Designing a minibinder against an Actinomycetota monooxygenase

A tyrosine sits on one of the target's strands, offering a binder both an aromatic ring to lean on and a backbone to hydrogen-bond with. The target is a monooxygenase from Actinomycetota, possibly a single domain of it, and the binder has 94 residues.

Target: MSARVSRSVVGIEMMAGEEADAIVAAVLQDVPDASVVPMPGLVLLDVPDRMVIHASAVSEHLGRDWDSRDLNQVVSAYRGYFSRWDDEQVVLSWDPDDQGDASHV

Starting binder: DRRRRRLVEELARLFKRQYRVVRPRFPGGIDLKISGPGAEIYFSFMGEEPFPNTPDVPGVVNINLNLIEALIRNPRLRREYFTEKLRRAARRRR

The predicted pose of the binder on its target:
């Protein structure tokens, strides 16, 4: 069971701080069984199959507007494809065609 | 690229005290291999862009230069990080 789940797991590793905490909280809203492993100065966040980081949820937890481009400075390692990365959401999955975001085009 | 090689060499030197460290000679751009009891970890550098077609490959960690610098500078982080990665790799091999 765990071996098959681990092959489809996606994850990010983030430098510890307010932004990382907000991102973890935002992901946990949608995926309560996400794996969170804290370390000195770093946090590992893993979810089965697909991670969607909603900018509005991050902003709510952070208490200010969050620019998804700042994720680039926080993330230090990852497993998966970033199939979408825009103002509304960041999507990490093993499906590079995952358009996740049906935002106003 | 010269900075990347320098940082990888420094990290490798720090780890030779605790783990078996092998210089990269493996296909697919593997930069560093670290072995512990019952498990091996392969490190591949990310550039500024994500690794294209990053597969779910057991034991491969795609890591940027900022984390490499942190691992060099922070012994507690270095120990905890690699212990966790070795643990995850060992679980997959079972």
């Amino acid at each position: 069971m765990s071996a098959r789940v681990s092959r489809s797991v996606v994850g990010i590793e983030m430098m510890a701080g307010e932004e990382a905490d907000a991102i973890v909280a935002a992901v946990l809203q949608d995926v309560p069984d996400a794996s969170v492993v804290p370390m000195p100065g770093l946090v590992l966040l893993d979810v089965p199959d697909r991670m969607v980081i909603h900018a509005s949820a991050v902003s709510e937890h952070l208490g200010r507007d969050w620019d998804s481009r700042d994720l680039n400075q926080v993330v230090s390692a990852y497993r998966g494809y970033f199939s979408r990365w825009d103002d509304e959401q960041v999507v990490l999955s093993w499906d590079p065609d995952d358009q996740g975001d049906a935002s106003h085009v | 690229d010269r900075r990347r090689r320098r940082l990888v060499e420094e990290l490798a030197r720090l780890f030779k005290r605790q783990y078996r460290v092998v210089r990269p000679r493996f296909p697919g751009g593997i930069d560093l291999k670290i072995s512990g009891p019952g498990a091996e970890i392969y490190f591949s550098f990310m550039g500024e862009e994500p690794f294209p077609n990053t597969p779910d490959v057991p034991g491969v960690v795609n890591i940027n230069l900022n984390l490499i610098e942190a691992l060099i500078r922070n012994p507690r982080l270095r120990r905890e990080y690699f212990t966790e990665k070795l643990r995850r790799a060992a679980r997959r091999r079972r």

That tyrosine is Y78. At the outset, the binder's fifth strand pairs with nearby target S76, while its third helix covers target M39, P40 and L42 and forms salt bridges to target E13 and D46. All structures and outcomes here are computed, and none has been tested by experiment. Each candidate carries changes to the parent, the best binder so far.

1. Could F51→S, P55→M, D56→Y and R88→W give the binder a tighter predicted hold? No, the hold stays similar, and the parent remains. In the third helix, W88 gives up the salt bridge to target D46 but rests against target R79, replacing a like-charge encounter. These effects may cancel. S51, M55 and Y56 make little or no contact.

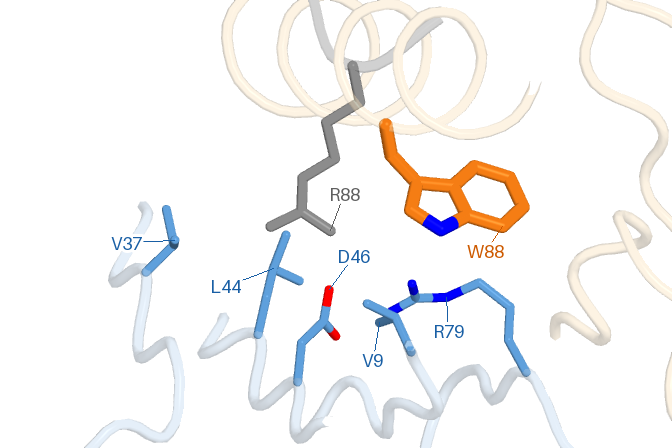
R88→W near target D46 and R79, with the old side chain gray, the new one orange and target residues blue. The close-ups each come from a single predicted structure, whose polar contacts are dashed; the description keeps to bonds found in a majority of the models.

2. May I ask whether V22→E, E49→R and N62→Q are bad news for predicted binding? No, they are good news, and this candidate becomes the parent. Positions 22 and 49 stay clear of the target, and Q62, on the fifth strand, only grazes target S76 and A77, much as asparagine did. The contacts do not explain the gain.

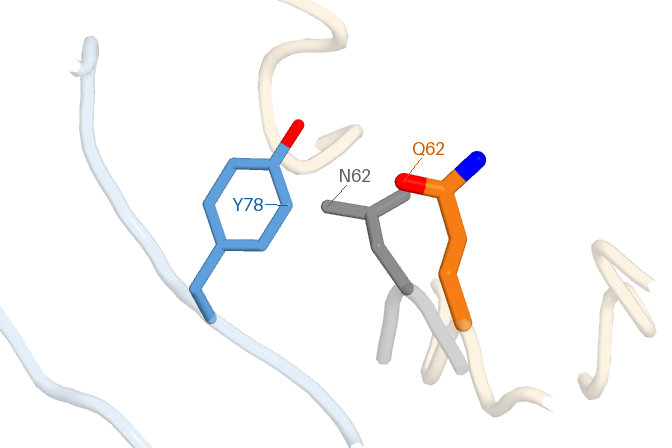
N62→Q beside target Y78.

3. Do P50→V, D56→P, V57→A and V60→I strengthen the modelled hold? Yes, they do, and all are kept. In the loop, D56 only brushed target R79 and G80, whereas P56 lies against target Y78. Binder P55 settles onto target G80 and W94. Proline may stiffen the loop in a useful shape, though the changes share the credit.

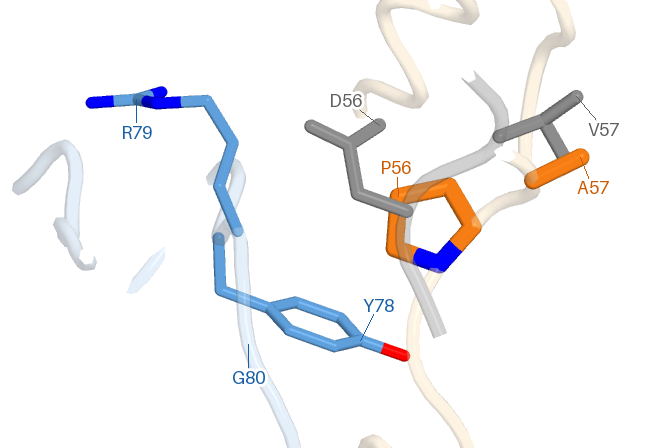
D56→P and V57→A near target Y78, R79 and G80.

4. Which direction does predicted binding move with T54→V and N74→W? Sharply downward, so the parent stays. Both sit in loops. V54 keeps the backbone hydrogen bond to target Y78, and W74 makes fuller contact with target P40, while binder F51 leaves target W85. Little here accounts for so large a fall.

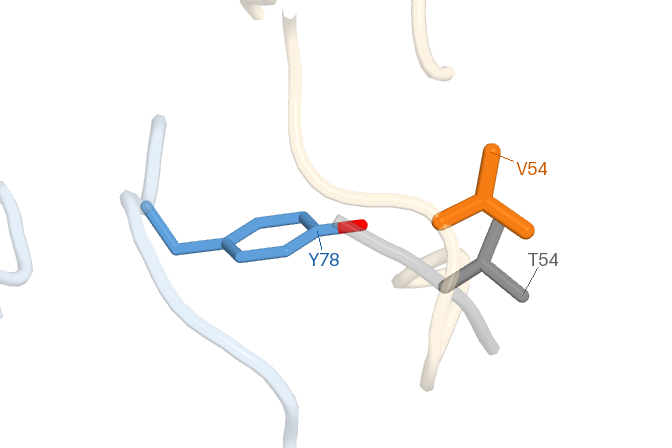
T54→V beside target Y78.

5. Does the candidate with F51→D and R92→E show enhanced predicted affinity over the parent? Yes, and it takes over. E92, in the third helix, forms a salt bridge with target R79 where arginine had no lasting contact, so matching charges plausibly helps. D51 gives up phenylalanine's contacts with target N72 and W85, but the binder repositions, bringing its V50 against target N72, Y78 and F82.

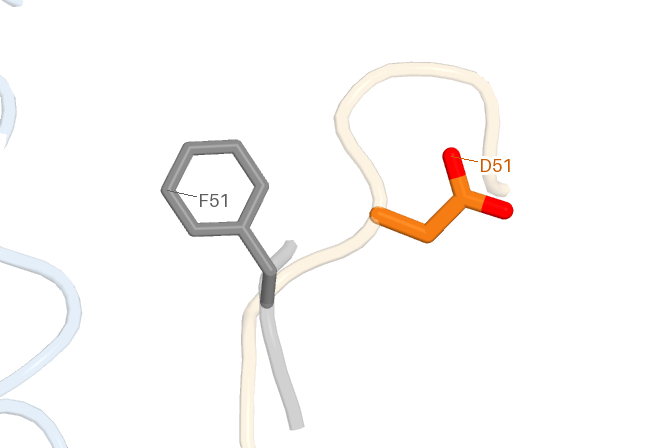
F51→D, with the old binder laid onto the new pose and no target residue close enough to draw.

6. What is the computed outcome of P56→D, L77→I, E92→R and R93→E? A large reduction, and the candidate is dropped. It cannot be placed reliably on the target, so its contacts are unknown. In the parent, P56 touches target Y81 and W94, L77 fits against target M39, P40 and L42, and E92 pairs with target R79. Disturbing any of these could be costly.

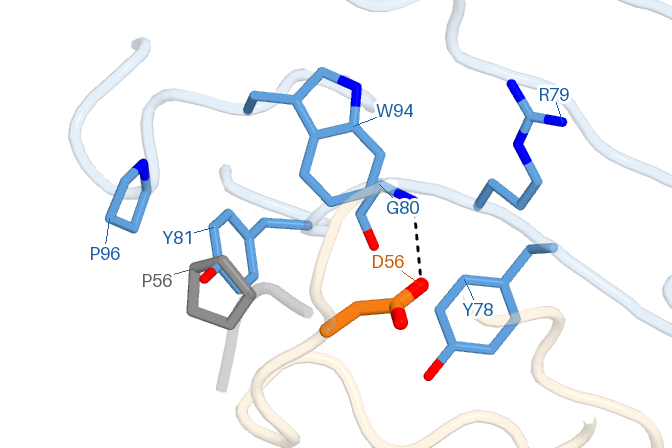
P56→D near target Y78, Y81 and W94.

7. Could N53→D, I68→L and Y81→W tighten the predicted hold? No, it is far looser, and the parent stands. In the binder's third helix, W81 retains tyrosine's hydrogen bond to target E13 and its contact with M39, but loses target L42 and L44. The larger ring may fit this hydrophobic patch poorly, although D53 and L68, both off the interface, could also contribute.

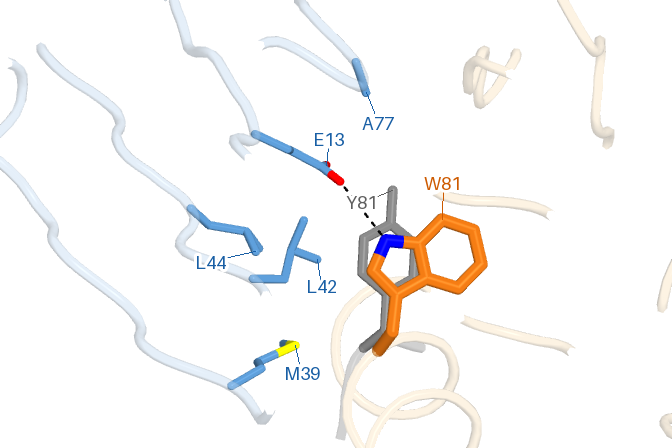
Y81→W among target E13, M39, L42 and L44.

8. Are P52→M, Q62→K and E92→Y bad news for modelled binding? No, good news, and this is the new parent. K62 keeps the backbone pairing with target Y78 and adds a hydrogen bond to the backbone of target G80. Y92 trades the R79 salt bridge for contact with target S6 and a hydrogen bond to its backbone. Binder P58 also gains a backbone bond to target R79, while M52 stays clear. Together, the new bonds probably anchor the binder more firmly.

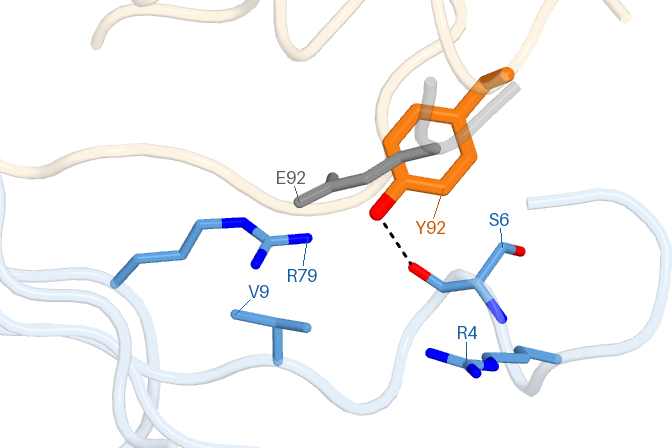
E92→Y near target S6 and R79.

9. Do E10→R, G59→R, R91→L and Y92→R strengthen predicted binding? No, it gets weaker, and they are discarded. R92 abandons target S6 and lies against target R79, positive beside positive, and binder K62 loses its bond to target G80. Both are plausible costs. The other new side chains do not engage the target.

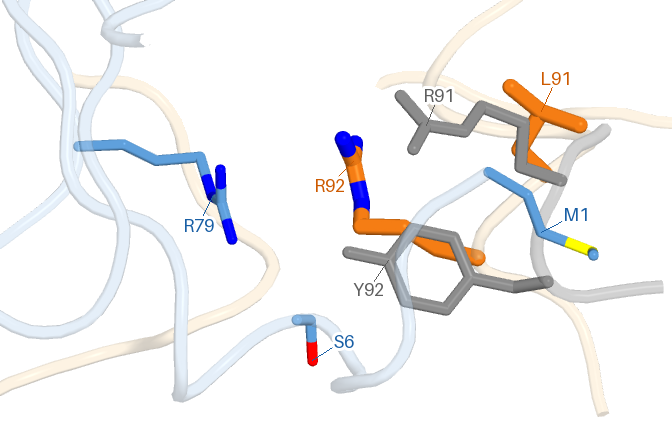
Y92→R and R91→L near target M1, S6 and R79.

10. Which way does computed binding move with I63→V, E84→R and R88→F? Steeply downward, leaving the parent in place. The shorter V63 only skims target A77, and F88 loses the D46 salt bridge with nothing in return. R84 still touches target V37 and M39. The binder shifts, and its K62 loses the bonds to target Y78 and G80, suggesting a loosened strand pairing.

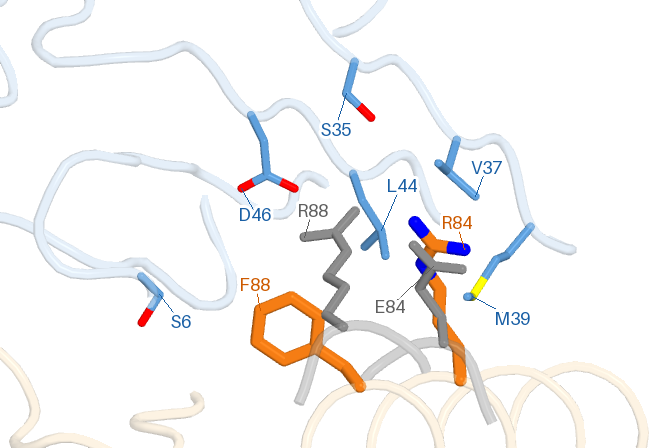
E84→R and R88→F near target V37, M39 and D46.

11. Does the candidate with N64→D, R88→Y and R91→F show enhanced predicted affinity? No, it is greatly diminished, and nothing is kept. D64 adds a hydrogen bond to target S76, but Y88 forfeits the D46 salt bridge, and both new rings merely graze the target. As the binder moves, its bonds to target R79 and G80 break, which may outweigh the addition.

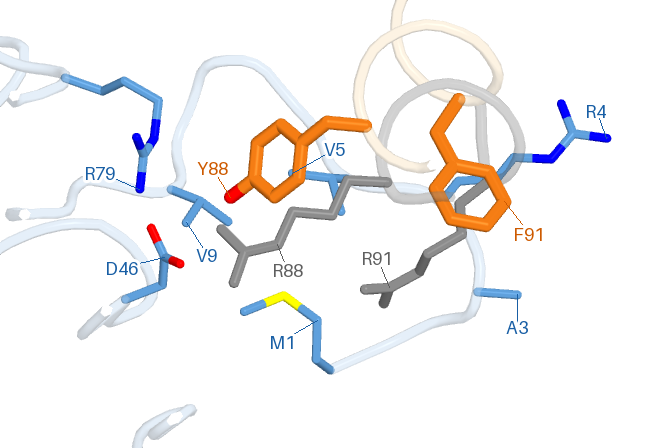
R88→Y and R91→F near target V5, V9, D46 and R79.

12. What is the predicted outcome of K62→I, R76→D and R91→F? A large reduction, so the parent continues. I62 still pairs with target Y78, but its hydrocarbon side chain cannot bond to target G80. D76, in the third helix, leaves target P40, and F91 finds no partner. Binder P58 and Y92 also lose their hydrogen bonds, so the damage appears to spread.

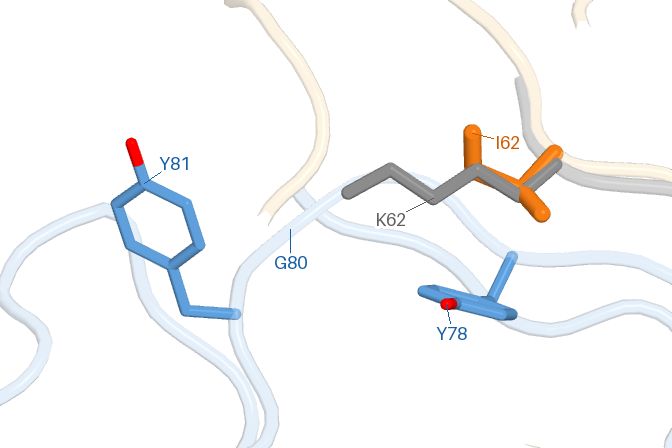
K62→I near target Y78 and G80.

13. Could I60→F, K62→R and R91→Y tighten the modelled hold? No, it is much looser, and the parent is retained. R62 preserves the positive charge and the pairing with target Y78, yet misses target G80, hinting that lysine's shape matters. F60 and Y91 add no contact, and binder P58 and Y92 again lose their bonds.

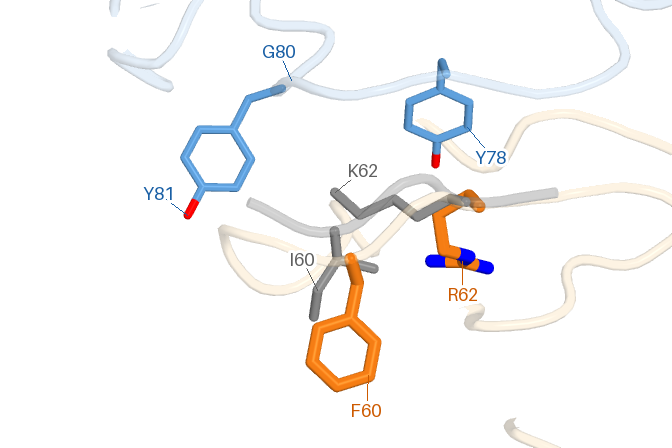
K62→R and I60→F near target Y78 and G80.

14. May I ask whether P58→K, E80→K and R88→H are bad news for predicted binding? Yes, they are, and they are set aside. In the loop, K58 exchanges target R7 and R79 for S8 and W94. K80 keeps target M39 but loses P40, and H88 touches target V9 instead of pairing with D46. The bonds to target G80 and S6 vanish too, and the replacements apparently fall short.

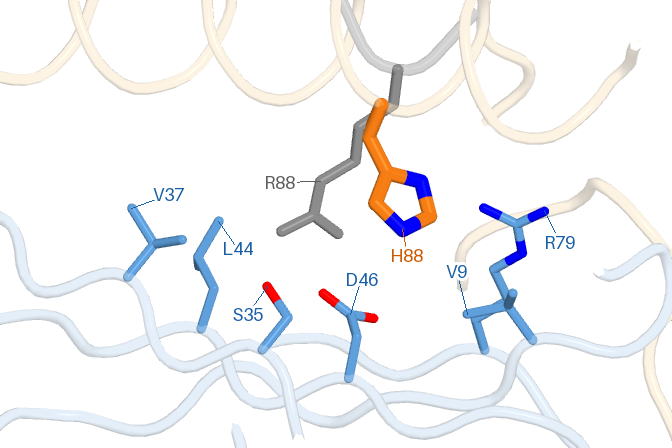
R88→H near target V9 and D46.

15. Do I60→V, K62→P and R91→L strengthen the computed hold? No, it becomes far weaker, and the parent stays. Proline lacks a backbone NH, which probably explains why P62 no longer pairs with target Y78. The G80 bond goes as well, and the binder shifts. V60 and L91 lose even the slight contacts of their predecessors.

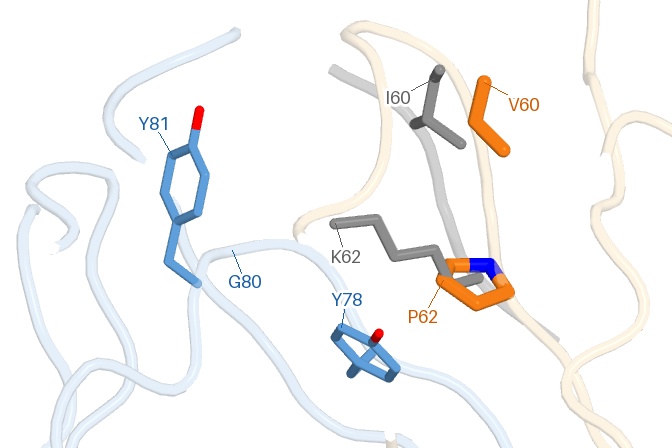
K62→P and I60→V near target Y78 and G80.

16. Which direction does predicted binding move with K62→M, N64→A and R88→Y? Far downward, and the candidate is rejected. M62 and A64 preserve the backbone pairing with target Y78 and S76, but methionine makes no bond to target G80. Y88 hydrogen-bonds to target R79 instead of pairing with D46. The binder shifts and its P58 and Y92 lose their bonds, so strand pairing alone seems insufficient.

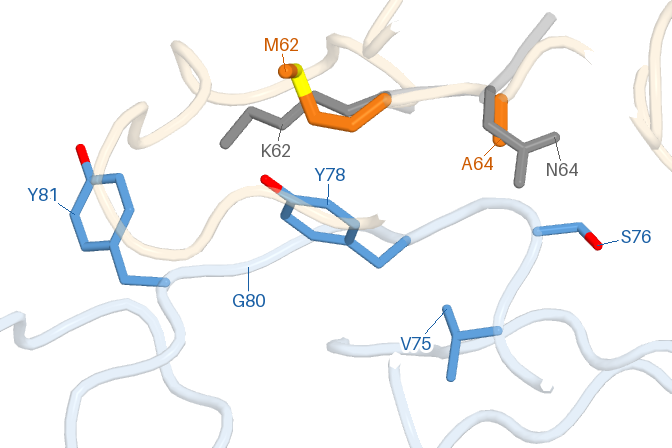
K62→M and N64→A near target S76, Y78 and G80.

The best design is candidate 8, which inherits from candidates 2, 3 and 5 and is predicted to bind far better than the start, with a confidently modelled interface.

Final binder: DRRRRRLVEELARLFKRQYRVERPRFPGGIDLKISGPGAEIYFSFMGERVDMNTPPAPGIVKINLNLIEALIRNPRLRREYFTEKLRRAARYRR

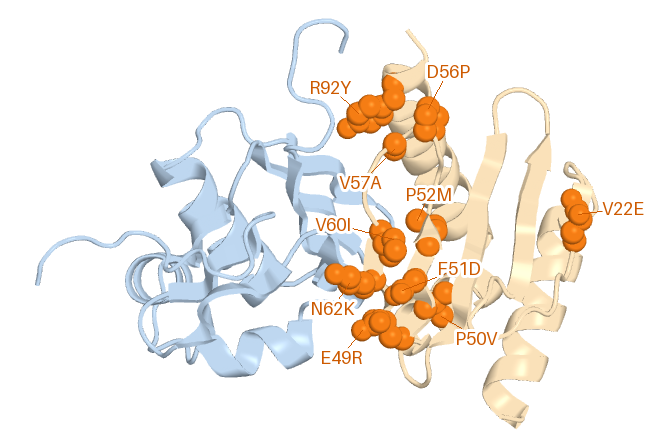
The final complex, with the target pale blue, the binder pale orange and side chains that differ from the start as orange spheres.

What does this target want? The predictions favor a binder strand spanning positions 61 to 64, paired with target S76 and Y78, with isoleucine at 63 against target A77 and lysine at 62 reaching target G80. On either side, they favor proline at 58 by target R7 and R79, and tyrosine at 92 against target S6.

Over target M39, P40 and L42, the favored binder places hydrophobic L67 and L77 together with Y81, which also hydrogen-bonds to target E13. Binder R76, E80 and E84 line that patch, while positive K85 and R88 meet target E13 and D46.

The predictions discourage proline within the paired strand, other replacements for lysine at 62, tryptophan at 81 and a positive charge at 92. Replacing R88 accompanies poorer predicted binding in every case except the early tryptophan candidate. Since changes always come in groups, each of these preferences remains an inference.